Q: The target is a bacterial DUF4911 domain-containing protein: MKPEAPGVPVEAGAPFTVESVGSDQLVRLHFFVPRAAVSTTRFILEGYDHLGVQTSEPGSSHVTWTVPAALRPDAEALLADLLTRLR

The starting binder is a nanobody, numbered sequentially along its chain: QVQLVESGGGLVQAGGSLRLSCAASGFTFPIEAMAWYRQAPGKEREWVAAIDVDSGTTRYADSVKGRFTISRDNAKNTVYLQMNSLKPEDTAVYYCNVLVLLGGLSADNYWGQGTQVTVSA

Predicted structure:
Amino acid sequence: MKPEAPGVPVEAGAPFTVESVGSDQLVRLHFFVPRAAVSTTRFILEGYDHLGVQTSEPGSSHVTWTVPAALRPDAEALLADLLTRLR
Amino acid sequence: QVQLVESGGGLVQAGGSLRLSCAASGFTFPIEAMAWYRQAPGKEREWVAAIDVDSGTTRYADSVKGRFTISRDNAKNTVYLQMNSLKPEDTAVYYCNVLVLLGGLSADNYWGQGTQVTVSA
Repeated sequence: MKPEAPGVPVEAGAPFTVESVGSDQLVRLHFFVPRAAVSTTRFILEGYDHLGVQTSEPGSSHVTWTVPAALRPDAEALLADLLTRLR
Repeated sequence: QVQLVESGGGLVQAGGSLRLSCAASGFTFPIEAMAWYRQAPGKEREWVAAIDVDSGTTRYADSVKGRFTISRDNAKNTVYLQMNSLKPEDTAVYYCNVLVLLGGLSADNYWGQGTQVTVSA
């Protein structure tokens, strides 16, 4: 039995969420990073040919990666690694 | 010492409204953003809405745009989710999340315990 504590995550897992779009042909991965790190996440994604596209509002910590559904496992692995390095 | 206290969940009929609150306290590092997520039985957790603390910029998932409004009370470090025109599909446990800056590019997330929202037909 796990102890209850304020601010404890509901379950252990990746700090991002996935949304199916485009009749399930695309997925959006939603995640949050410091505003200072947004250009770094874009640079890293662009280093992986044809993996996906990053969008974000100017000055926002909310980032979205839009990727083909077939590449979801690759995108999730990259993002999980990236977010771990930013901790 | 760190606390995220969610409230405002409950049972409501379709078309109804609810207002969720999440009060954040005890944080010694700056909060960069606050967000709401939800998870329905048998489904993956999904992002719902977020607000950037400095700019007040808001973002919404497509499924809730026009129906939900996120807002923040700067004086109390509290975030709200006003949920209007509720549908049975909105039934889920709603979680508050804060992104905390640790310095440089480093950050961490804190999650609340969740509050149940049930929308009956």

A: Every structure and binding outcome discussed here is a computational prediction, not a measurement.

Q: Would L99S with S106F be a gain or a loss for binding to the target?

A: A large predicted loss. In the binder's CDR3 loop, Leu99 rests against target Phe32 and Val33, while Ser106 only grazes the target. The variant has no reliable binding pose. Losing leucine's hydrophobic contact is a plausible cause, though the two mutations aren't separated here.

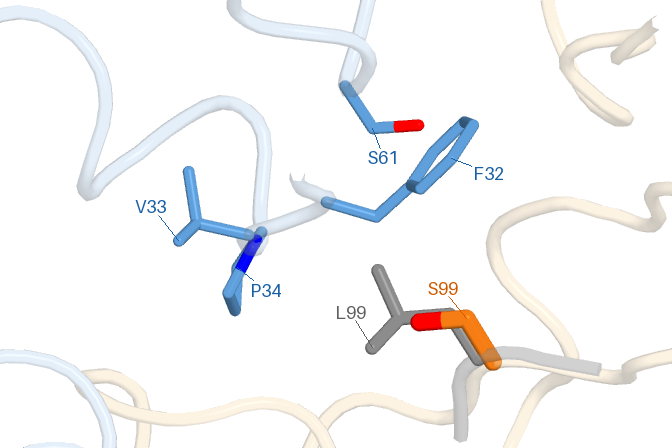
L99S, laid onto the earlier pose, with the old side chain gray, the new one orange, and target residues including Phe32 and Val33 blue. Dashes in these pictures mark polar contacts in a single prediction; a bond that most other predictions lack is treated as absent in the text.

Q: I'm worried L99G alone might wreck binding. Should I be?

A: Yes, binding is predicted to worsen sharply. Glycine leaves no side chain to cover target Phe32 and Val33, and no convincing complex forms. This suggests that Leu99 matters in its own right, through its nonpolar packing or by keeping the loop less flexible.

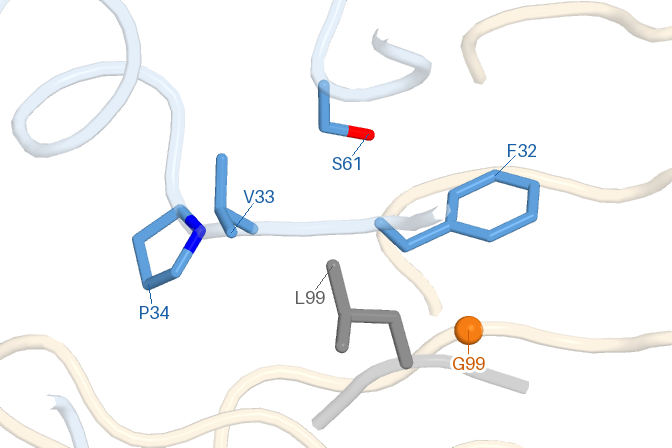
L99G beside target Phe32, Val33 and Pro34.

Q: Does combining E32L, A50V, D52E and Y110I weaken or strengthen the association?

A: It weakens it greatly in the prediction. In the incumbent, Glu32 in CDR1 forms a salt bridge with target Arg35. In CDR2, Ala50 touches target Phe32, and Asp52 hydrogen-bonds to target Ser60 and Ser61. Binder Tyr110 has no steady contact. The variant can't be placed reliably, and with several contacts at stake, no single mutation takes the blame.

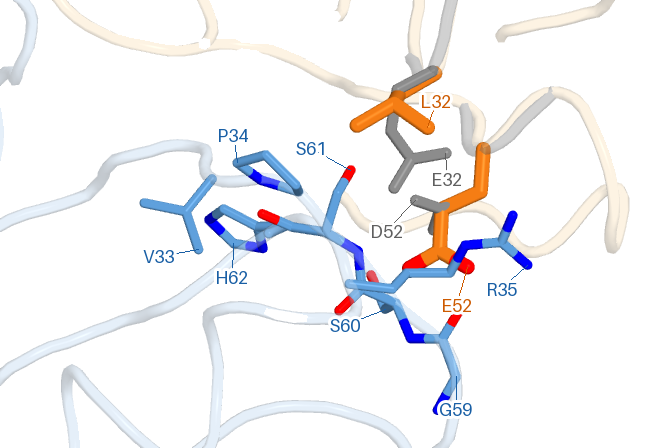
E32L and D52E, laid onto the earlier pose, near target Arg35, Ser60 and Ser61.

Q: Does binding rise after L105S?

A: No, it is predicted to fall steeply. Leu105 in CDR3 lies against Ala36 and Ala37 on a target helix, and with serine the binder finds no settled position. Serine is probably too short to cover that patch.

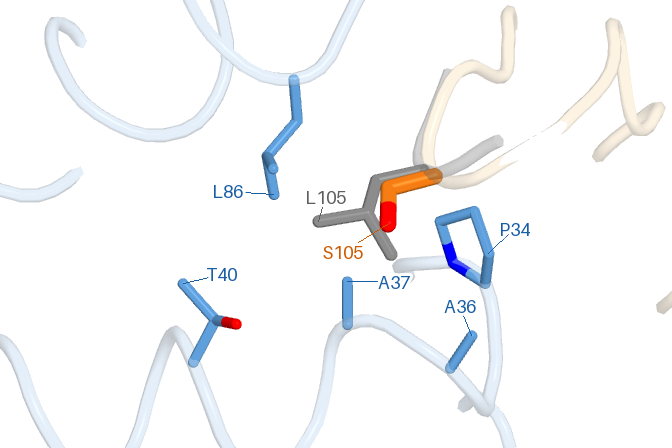
L105S near target Ala36, Ala37 and Thr40.

Q: Would the binder bind better or worse after S55N?

A: Better, by prediction. Ser55 in CDR2 hardly reaches target Gly59, whereas asparagine hydrogen-bonds to its backbone. The longer side chain seems to close the gap to a loop where glycine leaves the main chain accessible. This design becomes the incumbent.

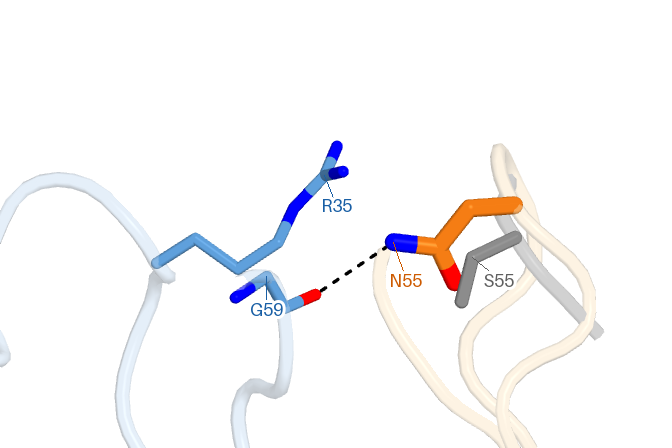
S55N with target Gly59 and Arg35.

Q: Which better describes the variant with A50P and A107P: a stronger binder than the incumbent, or a weaker one?

A: A much weaker one, as modelled. Binder Ala50 meets target Phe32, while Ala107 in CDR3 touches target Pro34 and shares a backbone hydrogen bond with target Leu86. No trustworthy pose remains. Proline restricts the backbone and lacks an amide hydrogen, so it could disturb either site.

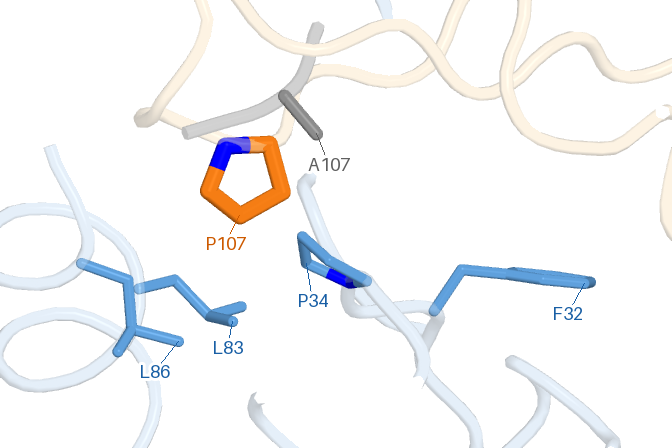
A107P near target Pro34 and Leu86.

Q: Would L105Q with S106M be a gain or a loss?

A: A predicted gain. Binder Gln105 keeps leucine's contact with target Ala36 and Ala37, and adds hydrogen bonds to target Thr40 and the Ala36 backbone. Unlike serine, it appears long enough to pack while offering a polar tip. Binder Met106 lies against target Leu86 and Arg87, which Ser106 only brushes. Framework Arg45 also gains contacts with target Pro9, Phe16 and Thr17. The credit can't be divided, and both mutations join the incumbent.

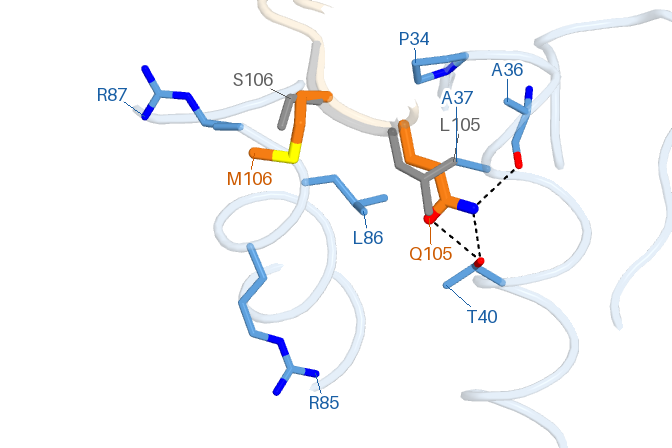
L105Q and S106M with target Ala36, Thr40, Leu86 and Arg87.

Q: Should I worry that D52S, D54V, N55L and L99V together might wreck binding?

A: Yes, it is expected to be far worse. Binder Asp52, Asp54 and Asn55 make polar contacts with target Ser60 and Ser61, Arg35, and Gly59, respectively. The mutations replace all three and shorten binder Leu99 beside target Phe32. Any of these could explain why the complex becomes uncertain.

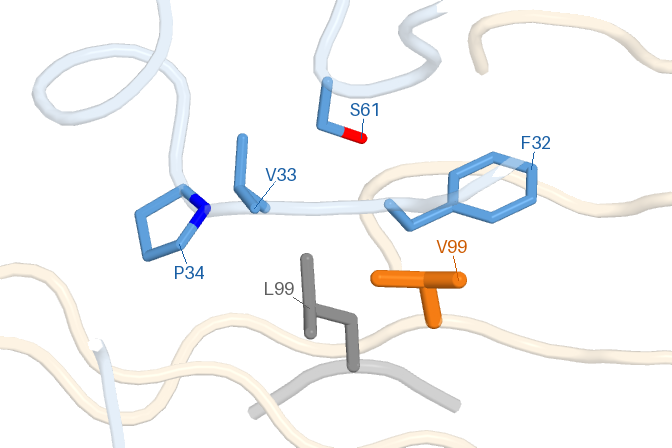
L99V beside target Phe32 and Val33.

Q: Does A50M with A107L weaken or strengthen the association?

A: It weakens the computed association severely. The binder's two alanines fit against target Phe32 and Pro34, respectively, and the larger replacements yield no dependable pose. Crowding at one or both sites is a reasonable guess.

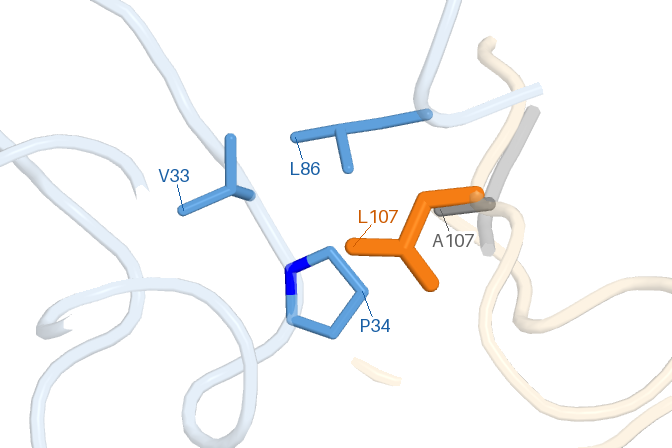
A107L, laid onto the earlier pose, near target Pro34 and Leu86.

Q: Does binding rise after A50Q alone?

A: No, predicted binding drops a long way. Exchanging the binder's methyl group against target Phe32 for a long polar side chain is enough to lose a credible pose. The site probably has little room, which fits the poor designs containing valine or methionine there.

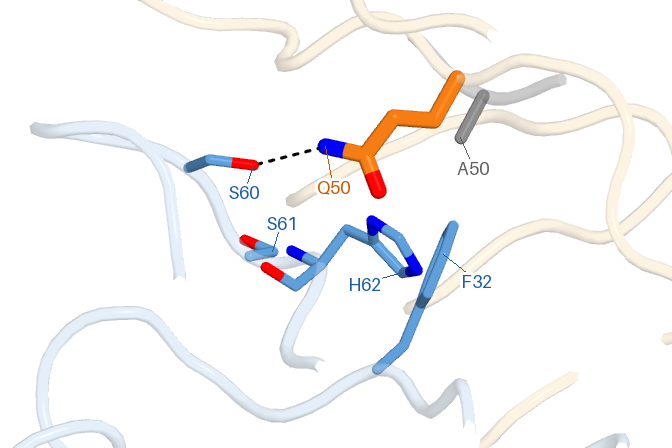
A50Q near target Phe32 and His62.

Q: Would binding be better or worse after A33E and L101W?

A: Far worse, the prediction says. Binder Glu33 gains a hydrogen bond to target Ser61, which alanine scarcely touches, and Trp101 keeps leucine's contact with target Pro34. But the binder shifts. Its Trp47 picks up target Glu57, Gly59 and Ser60, its Glu32 loses the salt bridge and hydrogen bond to target Arg35, and its Tyr37 leaves target Thr17. The new contacts apparently don't repay those losses.

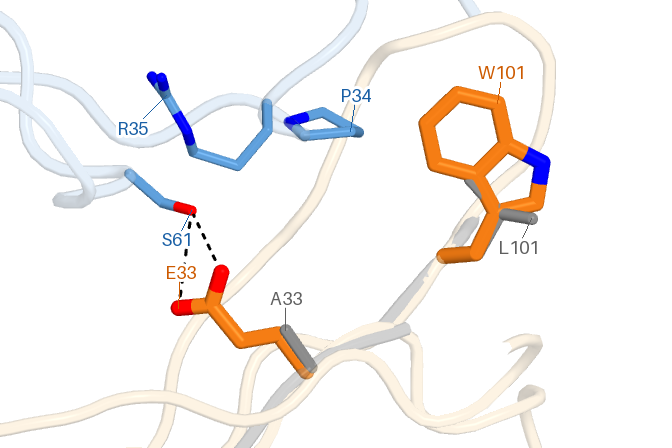
L101W and A33E, with the old binder laid onto the new pose, near target Pro34, Arg35 and Ser61.

Q: Do D54L, T57N, G104P and A107G make a stronger binder than the incumbent, or a weaker one?

A: A far weaker one, computationally. Leucine can't reproduce binder Asp54's salt bridge with target Arg35, and glycine removes Ala107's methyl group from target Pro34. Binder Thr57 and Gly104 have only glancing contacts, though proline could reshape CDR3. With no clear pose, the cause stays unresolved.

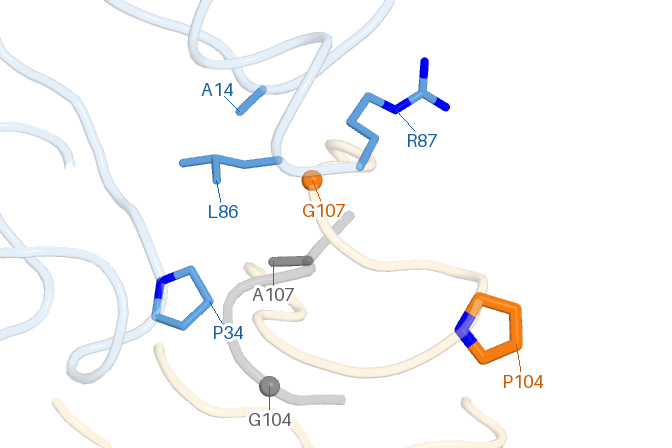
A107G and G104P, laid onto the earlier pose, near target Pro34 and Leu86.

Q: Would Q105L with M106W be a gain or a loss?

A: A heavy predicted loss. The binder gives up Gln105's hydrogen bonds to target Ala36 and Thr40, replaces Met106 against target Leu86 and Arg87, and no longer docks convincingly. Since the S55N design docks with Leu105 and differs from this one only at position 106, suspicion falls on the bulky tryptophan.

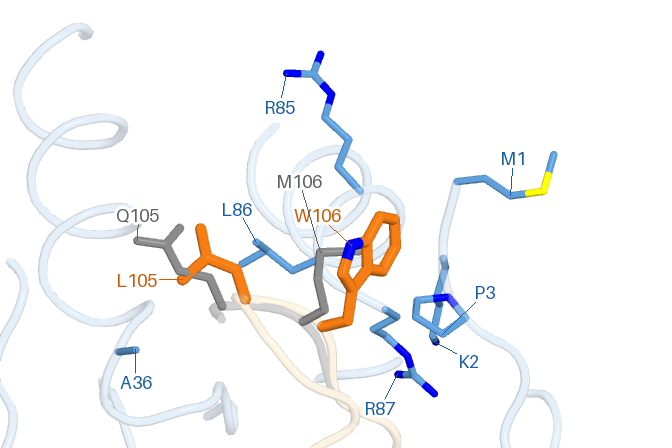
M106W and Q105L with target Ala36, Leu86 and Arg87.

Q: I'm worried about A33P, N55V, L99F and L102F together. Should I be?

A: Yes, binding is predicted to suffer badly. Valine can't make binder Asn55's side-chain hydrogen bond to target Gly59, and phenylalanine may not fit where Leu99 meets target Phe32 and Val33. Binder Ala33 and Leu102 only skim target Ser61 and Arg87, respectively. The variant's placement is too uncertain to single out a cause.

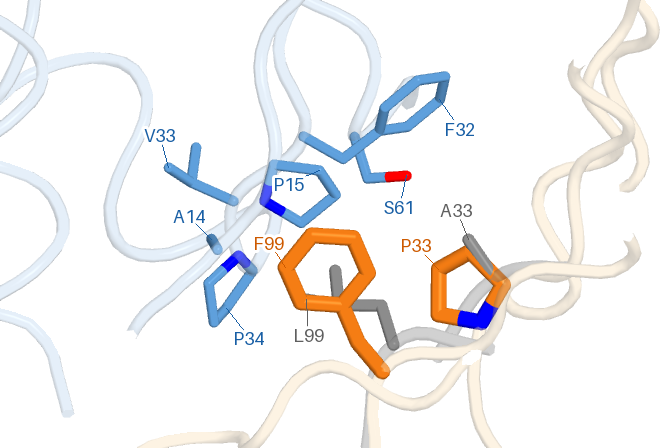
L99F and A33P, laid onto the earlier pose, near target Phe32, Val33 and Ser61.

Q: Do A33S, D54E, T57I and M106G weaken or strengthen the association?

A: They strengthen it in the model. Binder Ser33 gains a hydrogen bond to target Ser61, Glu54 preserves the salt bridge with target Arg35, and Ile57 settles against target Gly59, which threonine hardly reaches. Binder Gly106 gives up methionine's packing against target Leu86 and Arg87, and framework Arg45 loses its added contacts. The gains along the target loop may outweigh those losses, but no mutation is isolated. All four enter the incumbent.

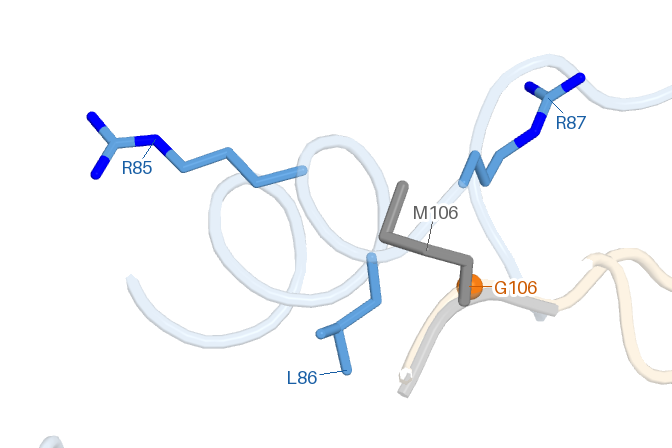
M106G beside target Arg85, Leu86 and Arg87.

Q: Does binding rise after S33N, E54S, N55R and A107V?

A: No, it is expected to fall drastically. The mutations alter binder Ser33 and Asn55, which hydrogen-bond to target Ser61 and Gly59, and enlarge Ala107 against target Pro34. They also remove an acidic partner of target Arg35 while adding a positive charge nearby. Repulsion or crowding could contribute, but there is no reliable pose to check.

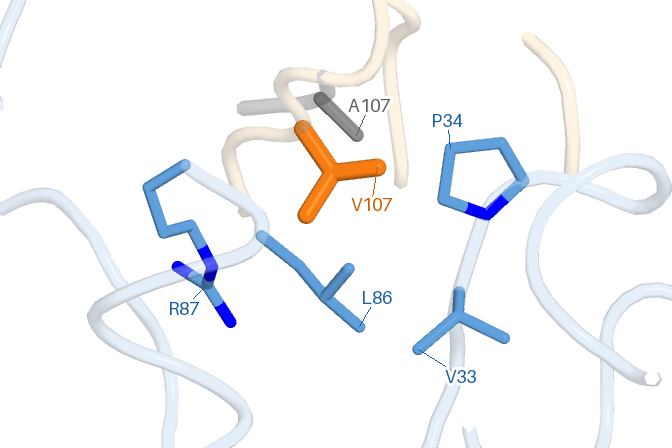
A107V near target Pro34 and Leu86.

Q: Would the binder bind better or worse after D108K?

A: Worse, according to the prediction. Asp108 in CDR3 forms a salt bridge with target Arg87, whereas lysine merely brushes target Glu4. Reversing the charge removes that pairing, which likely explains the decline. The incumbent stays.

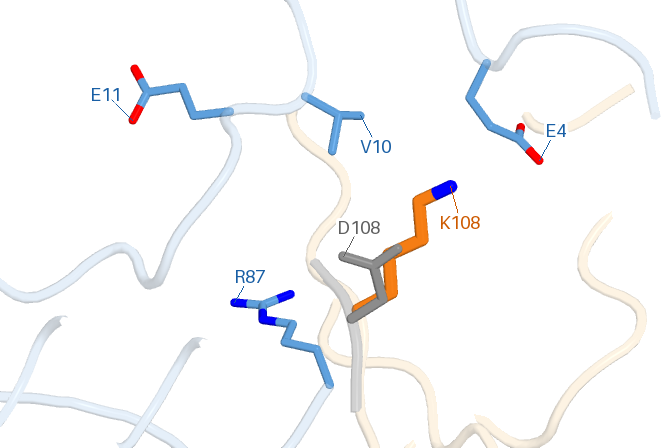
D108K with target Glu4 and Arg87.

Q: Which design is best overall?

A: The one carrying A33S, D54E, S55N, T57I, L105Q and S106G relative to the start. It has a confidently modelled interface and is predicted to bind far better than the starting nanobody.

Its sequence is: QVQLVESGGGLVQAGGSLRLSCAASGFTFPIESMAWYRQAPGKEREWVAAIDVENGITRYADSVKGRFTISRDNAKNTVYLQMNSLKPEDTAVYYCNVLVLLGGQGADNYWGQGTQVTVSA

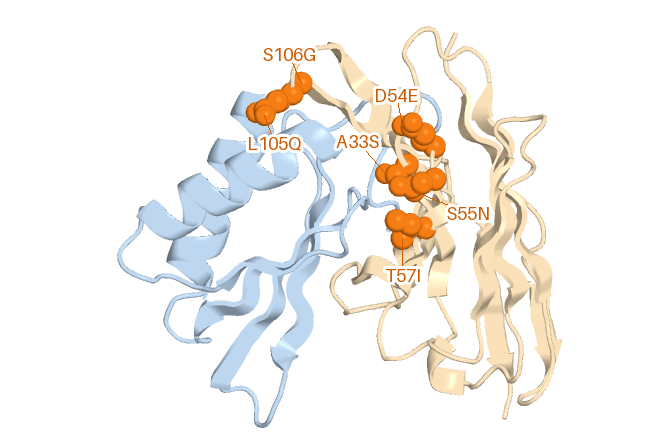
The final complex, with the target pale blue, the binder pale orange, and side chains that differ from the start as orange spheres.

Q: What does this target want from a binder?

A: The predictions favor closely fitted nonpolar contacts around target Phe32, Val33 and Pro34, supplied by binder Trp47, Ala50, Leu99, Leu101 and Ala107. Single mutations support keeping leucine at 99 and a small side chain at 50. The case for alanine at 107 rests on its contacts and on combined mutations.

Around that center, they favor acidic residues facing the target's arginines: binder Glu32 and either aspartate or glutamate at 54 for Arg35, and Asp108 for Arg87. The target loop from Gly59 to Ser61 suits compact hydrogen-bonding partners, namely binder Ser33, Asp52 and Asn55, with Ile57 packed alongside. Only Asn55 is shown to improve predicted binding by itself. At binder position 105, they favor a side chain long enough to cover target Ala36 and Ala37, with glutamine also reaching target Thr40.

They disfavor stripping down binder positions 99 or 105, enlarging 50, reversing the charge at 108, and probably placing a large aromatic at 106. A new hydrogen bond is also unlikely to help if the binder shifts and loses its established contacts.